The target was a VOC family protein from Alphaproteobacteria, possibly a single domain of it. Its binding site spanned two helices and a neighbouring strand and loops, mixing alanine-rich and aromatic surface with charged side chains.

Target sequence: MTAGLGRLILYTHRLEATAAFYSRYFGYEVHRQDGDRIVELRPPASGAVLMLHPAAKGQRQGQSLVKLVFDVKDVEAFCAAAKADGLTFGPIHKAEGYLFANAKDPSGNSISVSSRAFAQGSEKAG

Starting antibody Fv: VH: QVQLQESGPGLVAPSQSLSITCTVSGFSLTVFGVNWVRQPPGKGLEWLGMISDDDNTAYNSALKSRLSISKDNSKSQVFLKMNSLHTDDTARYYCARQIFRNFRYWGQGTTLTVSS VL: DIVLTQSPASLSASVGETVTITCRASGNLYFNLAWYQQKQGKSPQLLVYYADKLADGVPSRFSGSGSGTQYSLKINSLQPEDFGSYYCQHSYNGKWTFGGGTKLEIK

The predicted pose of the binder on its target:
């Protein structure tokens, strides 16, 4: 018996802007029931649900050491498209067999786009 | 230079099938999705469907039973097929490159007339 | 399914005037609202995305605004080349929806 990571909760003072960010750039569907304080961001395919929860009055944003990594096949193309659309990633970093770049969401959370999941080294040797 | 160009038969009889090809250049169909949009004469834009970089498709619910979208990545071509044509399907048909939630680049469109 | 209602359906204005076109949604769009311009006989062109971001090459006399279910496109100091049709657009659950359009005609 195993349990998967099903949900991540992001505490935010900028609930609507943060929802719009993940919806726009990563295709999440926004789901919210009347009277619910939480917004669910459901992934377009597989993956964990992101839940946006209002932050407590004194809670500072961007303090997590956690980074959300999104798998993309072509990091250069993604970053160029994002820049034209108003999201600027940092420098593209070259690793062994893949690329990645970093940005922050509207709540100050660290995110990355990475081609590591598609690298040749991630395939079994034949 | 991102470009899209539609080509199709121009005139088709009712009840027949349509195939329109969108030929793209300046980007890879393995990276960006393509959407189909039509516009009947004097009317507004109607989204028809899309094919993603990962071959996922989605269609306008009202037309889903008659539509099929496919692509050939190696030829840089996307295909729109529509069965059981009506005169109401007379329109200009566009393909557009999807980036995130927007269509930044459009073809010039090709006109389909469905007439006896 | 989100429904987009544009108003007005048509509008007459003179060069130099300022006009506003509205797009009302049946649910929260979370700023994922775009505006397209279509001149007669031409393909649509993206003007505004993410509610208030101008696409490359769009003159600053165009501006988008709004939040929630209410969004607007404002055109300051109309120029002769601004006459044509305008459409709002939203996407949800892998499907796209256009508003019904607004035709902007010269007086």
């Amino acid at each position: 018996m195993t349990a998967g990571l099903g949900r991540l909760i992001l505490y935010t003072h900028r609930l609507e802007a943060t929802a719009a960010f993940y919806s726009r750039y990563f295709g999440y569907e926004v789901h919210r029931q009347d009277g619910d304080r939480i917004v669910e961001l459901r992934p377009p395919a597989s993956g964990a649900v992101l839940m946006l929860h209002p932050a407590a009055k004194g809670q500072r944003q961007g303090q997590s050491l956690v980074k959300l990594v999104f798998d993309v096949k072509d990091v250069e193309a993604f970053c160029a498209a994002a820049k034209a659309d108003g999201l600027t990633f940092g420098p593209i970093h070259k690793a062994e067999g893949y690329l990645f770049a970093n940005a922050k969401d509207p709540s100050g959370n660290s995110i990355s786009v990475s081609s590591r999941a598609f690298a040749q080294g991630s395939e079994k040797a034949g | 230079q991102v470009q899209l160009q539609e080509s199709g038969p121009g005139l088709v009889a009712p009840s027949q099938s349509l195939s329109i090809t969108c030929t793209v250049s300046g980007f890879s169909l393995t990276v960006f999705g393509v959407n189909w949009v039509r516009q009947p004469p004097g009317k507004g834009l109607e989204w028809l469907g899309m094919i993603s970089d990962d071959d996922n498709t989605a269609y306008n619910s009202a037309l889903k039973s008659r539509l099929s979208i496919s692509k050939d990545n190696s030829k840089s071509q996307v295909f729109l097929k529509m069965n059981s044509l009506h005169t109401d399907d007379t329109a200009r048909y566009y393909c557009a490159r999807q980036i995130f939630r927007n269509f930044r680049y459009w073809g010039q469109g090709t006109t389909l007339t469905v007439s006896s | 399914d989100i429904v987009l209602t544009q108003s007005p359906a048509s509008l007459s204005a003179s060069v130099g005037e300022t006009v506003t076109i509205t797009c009302r949604a049946s649910g929260n769009l979370y700023f994922n609202l775009a505006w397209y311009q279509q001149k007669q006989g031409k393909s649509p062109q993206l003007l505004v995305y993410y509610a208030d971001k101008l696409a490359d090459g769009v003159p600053s006399r165009f501006s988008g605004s709004g939040s929630g279910t209410q969004y607007s496109l404002k055109i300051n100091s109309l120029q002769p080349e601004d006459f044509g049709s305008y459409y709002c657009q939203h996407s949800y659950n892998g499907k796209w929806t256009f508003g019904g359009g607004t035709k902007l005609e010269i007086k």

Binder residues carry HC or LC, for the heavy or light chain, and are numbered sequentially along each chain; unprefixed residues belong to the target. All structures and effects on binding were computed, not measured.

In the starting design, HC Phe100 lay against Tyr25, Phe78, Ala81, Ala82 and Asp85, while HC Arg101 hydrogen-bonded to Ser23 and the Tyr28 backbone. HC Asp54 paired with Lys73, and HC Arg104 with Asp85. The light chain ran along the helix from Glu16 to Arg24 and reached the strand at Glu29 and Val30. This design was the first reference, the best so far on which each mutant was built and against which it was judged.

## Mutant 1: HC 100 and 101

With HC phenylalanine 100 to tyrosine and HC arginine 101 to lysine, binding was predicted to be far poorer. The mutant could not be placed reliably on the target, so its contacts were unknown. Tyrosine may have forced a hydroxyl into a largely nonpolar patch, and lysine offers fewer hydrogen bond donors than arginine, but their effects could not be separated. The reference was kept.

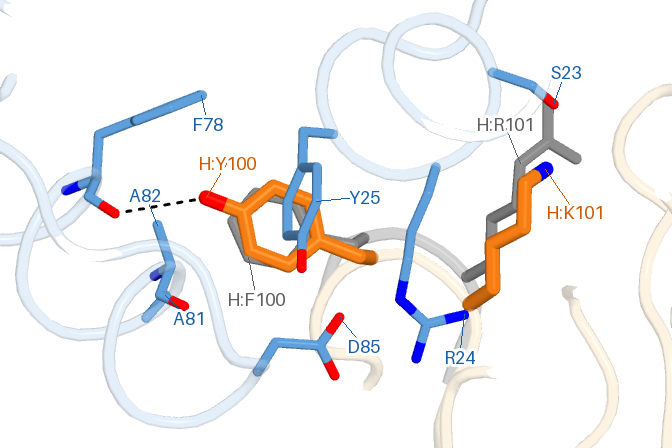
HC phenylalanine 100 to tyrosine and HC arginine 101 to lysine near Ser23, Tyr25 and Phe78, with old side chains gray, new ones orange and target residues blue. Here and below, any dashes link polar atoms that lie close in one sampled model; the discussion ignores those that don't recur across predictions.

## Mutant 2: LC 49 and 50

LC tyrosine 49 to phenylalanine with LC tyrosine 50 to arginine placed above the reference in predicted binding. LC Phe49, a framework residue, still rested on Arg24 and Asp85 but lacked the hydroxyl that had bonded to the Ala84 and Asp85 backbone. LC Arg50, in CDR-L2, gave up Ala20 and hydrogen-bonded to Tyr25, despite lying near the like charge of Arg24. New hydrogen bonds from the HC Phe100 backbone to Arg24 and from LC Tyr92 to His31 may have helped. This mutant became the reference.

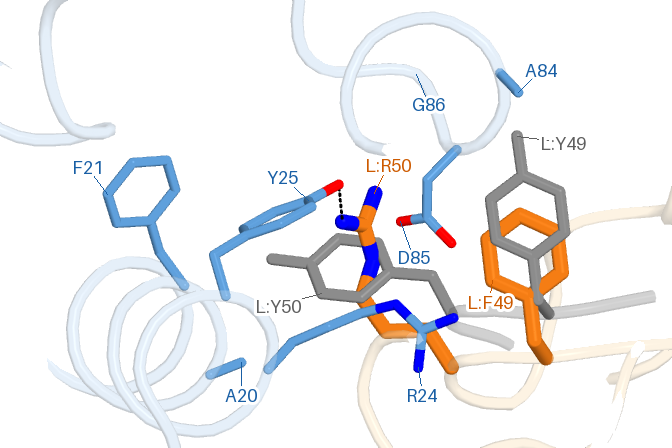
LC tyrosine 49 to phenylalanine and LC tyrosine 50 to arginine, with Arg24, Tyr25 and Asp85.

## Mutant 3: HC 102 and LC 30

For predicted binding, HC asparagine 102 to arginine with LC tyrosine 30 to leucine was very harmful. HC Arg102, in CDR-H3, exchanged a hydrogen bond to Arg24 for a salt bridge with Asp85. LC Leu30, in CDR-L1, added Glu16 and Ala20 to its contact with Val30. These apparent gains did not explain the result, although the hydrogen bonds acquired by HC Phe100 and LC Tyr92 disappeared. Neither replacement was retained.

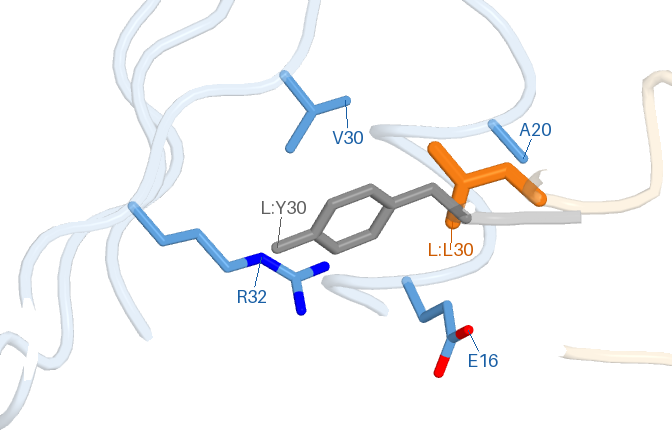
LC tyrosine 30 to leucine, with Glu16, Ala20, Val30 and Arg32.

## Mutant 4: HC 32 and 100

HC phenylalanine 32 to leucine with HC phenylalanine 100 to tryptophan made for a much worse predicted binder. No dependable binding arrangement emerged. HC Phe32, in CDR-H1, had touched Ala77, and HC Phe100 had sat between the two helices. As with tyrosine, a larger ring may not have fitted there, though the leucine could also have contributed. The reference stood.

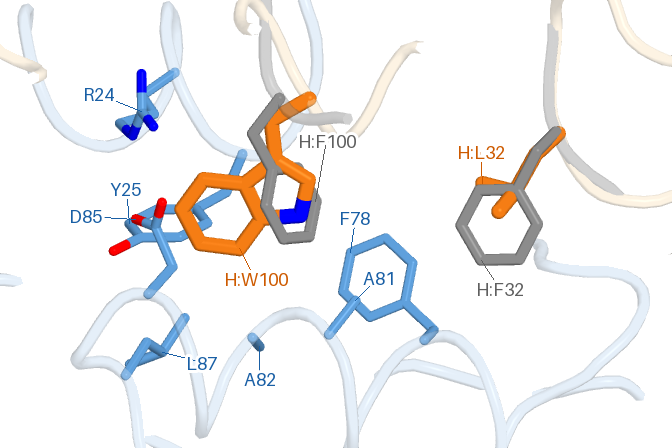
HC phenylalanine 100 to tryptophan and HC phenylalanine 32 to leucine, overlaid on the earlier design's pose with Tyr25, Phe78 and Ala82.

## Mutant 5: HC 104 and LC 92

When HC arginine 104 to lysine was combined with LC tyrosine 92 to aspartate, expected binding fell sharply. HC Lys104, in CDR-H3, lost the Asp85 salt bridge and found no stable partner. LC Tyr92, in CDR-L3, had covered Glu29 and His31, whereas aspartate only grazed Glu29 and Val30. Its carboxylate may have been repelled by Glu29, which also lost its bonds to HC Arg101 and LC Asn93. The pair was dropped.

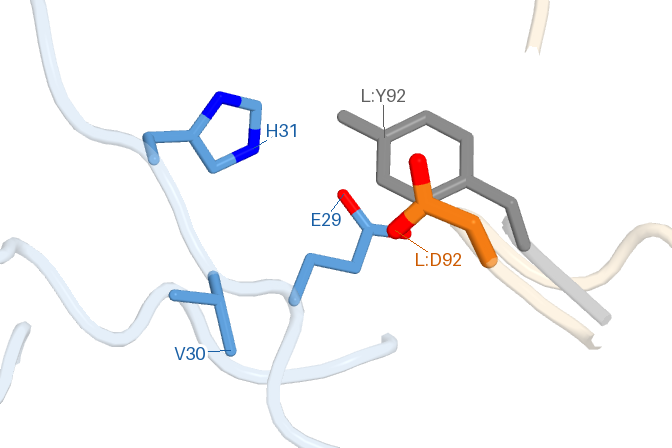
LC tyrosine 92 to aspartate, with Glu29, Val30 and His31.

## Mutant 6: HC 30 and LC 92

HC threonine 30 to methionine with LC tyrosine 92 to leucine came out about level with the reference in predicted binding. HC Thr30, in CDR-H1, had only brushed Lys73, and methionine made no lasting contact. LC Leu92 lost the hold on Glu29 and His31, and HC Arg101 lost its polar contacts. Compensation may have come from CDR-L1, where LC Asn28 bonded to Glu16 and LC Tyr30 settled on Ala19 and Ala20. The reference was unchanged.

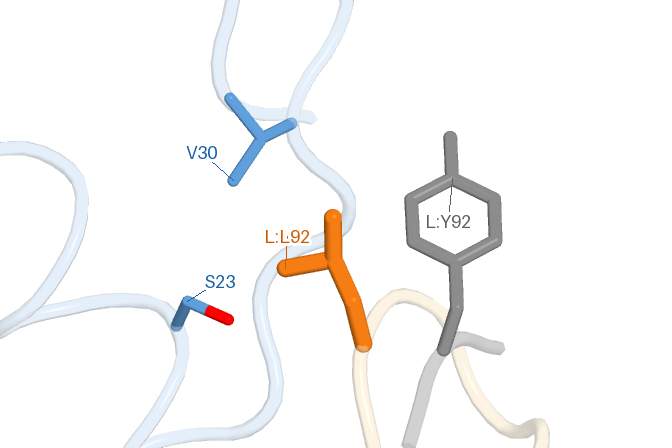
LC tyrosine 92 to leucine, with Ser23 and Val30 and the old binder superposed on the new pose.

## Mutant 7: HC 53 and 104

HC aspartate 53 to glycine with HC arginine 104 to lysine was harmful to predicted binding. HC Asp53, in CDR-H2, had made only glancing contact with Lys73, which glycine lost. HC Lys104 again failed to pair with Asp85, suggesting that positive charge alone was insufficient at this position. Glycine may also have loosened its loop. Both replacements were discarded.

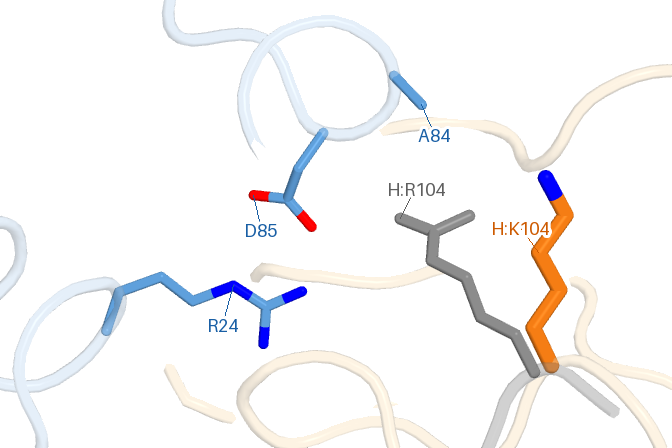
HC arginine 104 to lysine, with Arg24, Ala84 and Asp85.

## Mutant 8: HC 54 and 101

HC aspartate 54 to asparagine with HC arginine 101 to asparagine gave a far weaker binder in the prediction. Neutralising HC 54, in CDR-H2, removed the salt bridge to Lys73. HC Arg101 had bonded to Ser23, the Tyr28 backbone and Glu29, but the short asparagine scarcely reached Ser23 and Arg24. A new salt bridge from LC Arg50 to Asp85 evidently did not compensate. The reference remained.

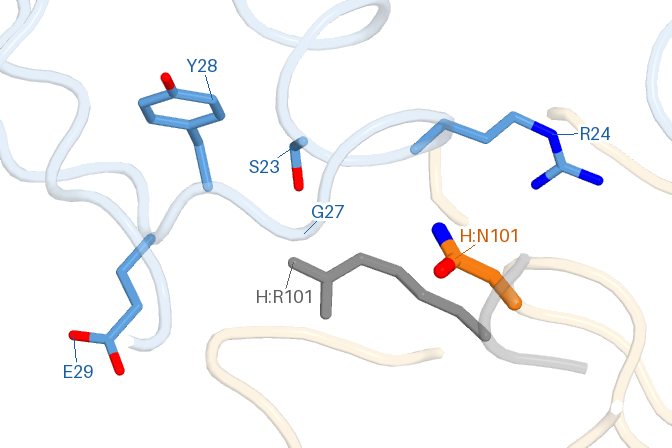
HC arginine 101 to asparagine, with Ser23, Arg24, Tyr28 and Glu29.

## Mutant 9: HC 54 and 101

With HC aspartate 54 to tyrosine and HC arginine 101 to methionine, binding was expected to be poorer. HC Tyr54 lost Lys73 and only skimmed Asp71. HC Met101 lay along Ser23 and Arg24 without any of arginine's polar bonds. The drop was smaller than for the asparagine pair, perhaps because a long side chain preserved some packing, though both positions differed. The pair was not kept.

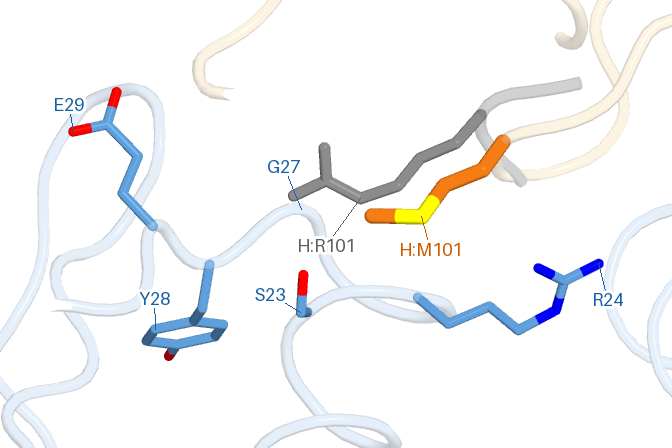
HC arginine 101 to methionine, with Ser23, Arg24, Tyr28 and Glu29.

## Mutant 10: HC 101 and LC 92

HC arginine 101 to lysine with LC tyrosine 92 to valine ranked roughly even with the reference in modelled binding. HC Lys101 lay on Ser23 and Arg24 without arginine's bonds, and LC Val92 had no persistent contact. As in mutant 6, LC Asn28 gained Glu16 and LC Tyr30 gained Ala19 and Ala20, possibly offsetting the losses. Lysine was tolerable in this setting, which pointed toward HC Tyr100 as the main problem in mutant 1 without proving it. The reference stayed.

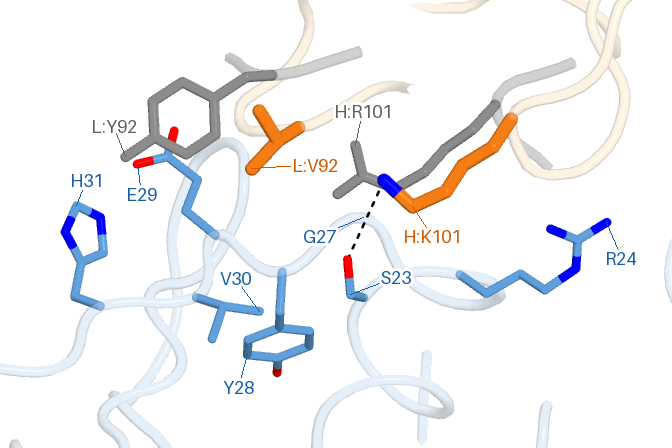
HC arginine 101 to lysine and LC tyrosine 92 to valine, with Ser23, Tyr28, Glu29 and His31.

## Mutant 11: HC 102 and LC 50

For modelled binding, HC asparagine 102 to glycine with LC arginine 50 to valine was severely harmful. The mutant's position on the target was too uncertain to interpret. The original side chains had hydrogen-bonded to Arg24 and Tyr25, respectively, which neither new one could do, and glycine may have made CDR-H3 more flexible. Neither replacement was carried forward.

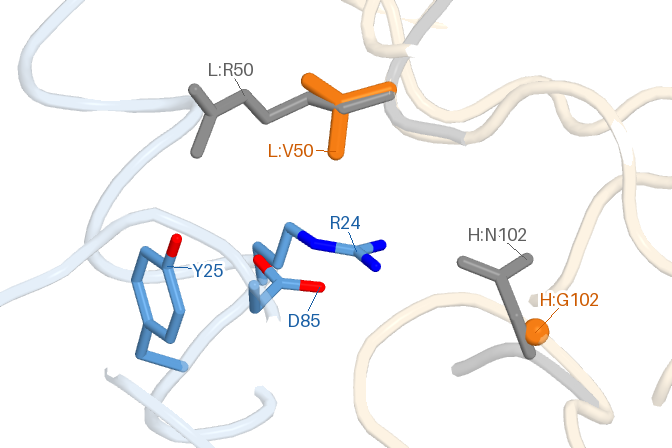
LC arginine 50 to valine and HC asparagine 102 to glycine, overlaid on the earlier design's pose with Arg24, Tyr25 and Asp85.

## Mutant 12: LC 30 and 92

LC tyrosine 30 to threonine with LC tyrosine 92 to phenylalanine made for a better predicted binder. LC Thr30 kept Val30, added Ala19 and Ala20, and hydrogen-bonded to Arg32. LC Phe92 retained Glu29 but let go of His31. LC Asn28 also met Arg32, and LC Phe31 met Ala20. A small polar residue may have let CDR-L1 sit closer to the alanine-rich helix, though neither replacement was tested alone. This mutant became the reference.

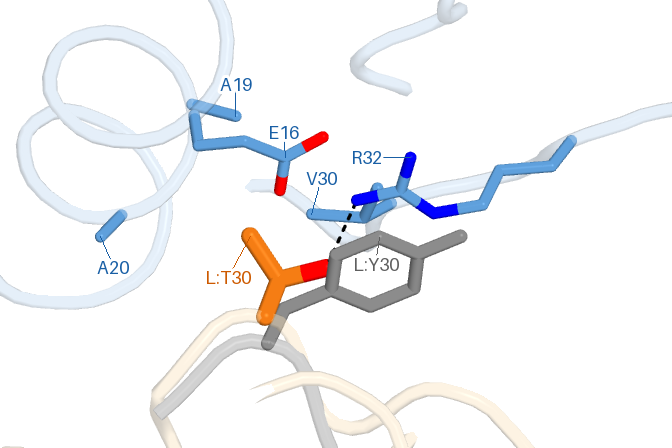
LC tyrosine 30 to threonine, with Ala19, Ala20, Val30 and Arg32.

## Mutant 13: HC 99 and 101

When HC isoleucine 99 to methionine accompanied HC arginine 101 to asparagine, predicted binding was far poorer. HC Met99, in CDR-H3, packed against Ala81 and Ala84, where isoleucine had made little contact. HC Asn101 bonded to Arg24 but lost Ser23, Tyr28 and Glu29, and the salt bridge from HC Arg104 to Asp85 also vanished. Together with mutant 8, this suggested that asparagine was too short for HC 101. The reference was retained.

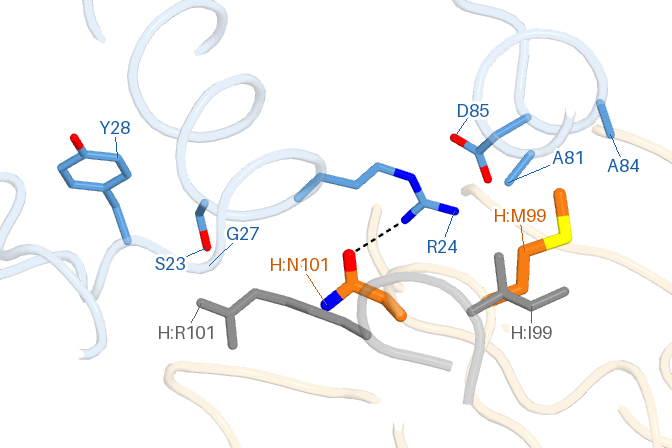
HC arginine 101 to asparagine and HC isoleucine 99 to methionine, with Ser23, Arg24, Ala81 and Ala84.

## Mutant 14: HC 102 and LC 50

HC asparagine 102 to lysine with LC arginine 50 to tyrosine placed above the reference in computed binding. HC Lys102 traded the Arg24 hydrogen bond for a salt bridge with Asp85. The restored LC Tyr50 gave up Tyr25, lay against Arg24 and Asp85, and hydrogen-bonded to Asp85. Removing a positive charge beside Arg24 while supplying one to Asp85 may have suited both. Arginine at HC 102 had formed the same bridge in mutant 3, so the bridge alone was no explanation. This mutant became the reference.

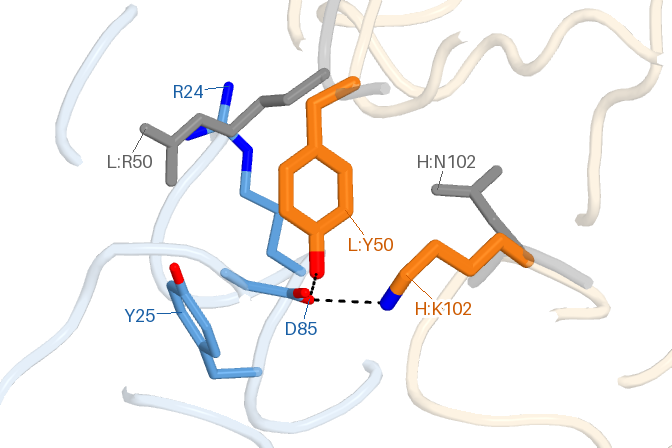
LC arginine 50 to tyrosine and HC asparagine 102 to lysine, with Arg24, Tyr25 and Asp85.

## The resulting design

Mutant 14 was the best overall, with a confidently modelled interface and far better predicted binding than the start. Its net replacements were HC asparagine 102 to lysine, LC tyrosine 30 to threonine, LC tyrosine 49 to phenylalanine and LC tyrosine 92 to phenylalanine.

Final sequence: VH: QVQLQESGPGLVAPSQSLSITCTVSGFSLTVFGVNWVRQPPGKGLEWLGMISDDDNTAYNSALKSRLSISKDNSKSQVFLKMNSLHTDDTARYYCARQIFRKFRYWGQGTTLTVSS VL: DIVLTQSPASLSASVGETVTITCRASGNLTFNLAWYQQKQGKSPQLLVFYADKLADGVPSRFSGSGSGTQYSLKINSLQPEDFGSYYCQHSFNGKWTFGGGTKLEIK

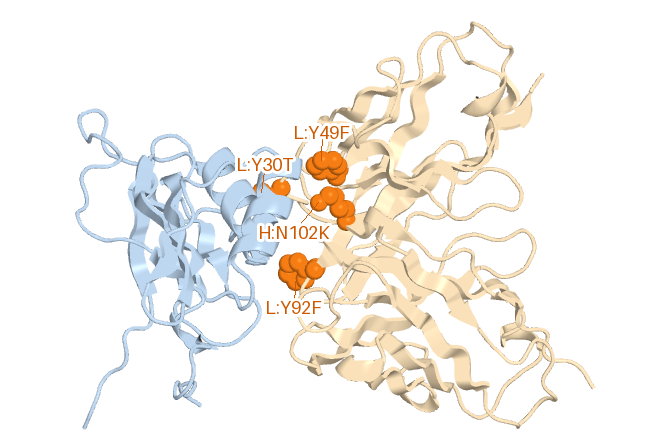
The whole final complex, with the target pale blue, the binder pale orange and side chains differing from the start as orange spheres.

## What the target wanted

Because replacements always came in pairs, preferences at single positions remained inferences. At the centre, the predictions favored phenylalanine at HC 100 against Tyr25, Phe78, Ala81 and Ala82; neither mutant with a larger ring there could be placed reliably. HC 101 suited a long, positive side chain. Arginine reached Ser23, Tyr28 and Glu29, lysine was tolerated in one setting, and asparagine and methionine appeared only in poorer mutants.

Around Arg24 and Asp85, the predictions favored lysine at HC 102 together with tyrosine at LC 50, beside phenylalanine at LC 49. On the other flank, they favored a small hydroxyl-bearing residue at LC 30, reaching Ala19, Ala20 and Arg32, with phenylalanine at LC 92 over Glu29. Leucine and valine were tolerated at LC 92.

The predictions argued against an acid facing Glu29, against giving up the HC Asp54 pairing with Lys73, against lysine at HC 104, and against stripping the polar side chains from HC 102 and LC 50 together. An added salt bridge or extra packing did not by itself signal better predicted binding, since several poorer mutants gained such contacts while losing others nearby.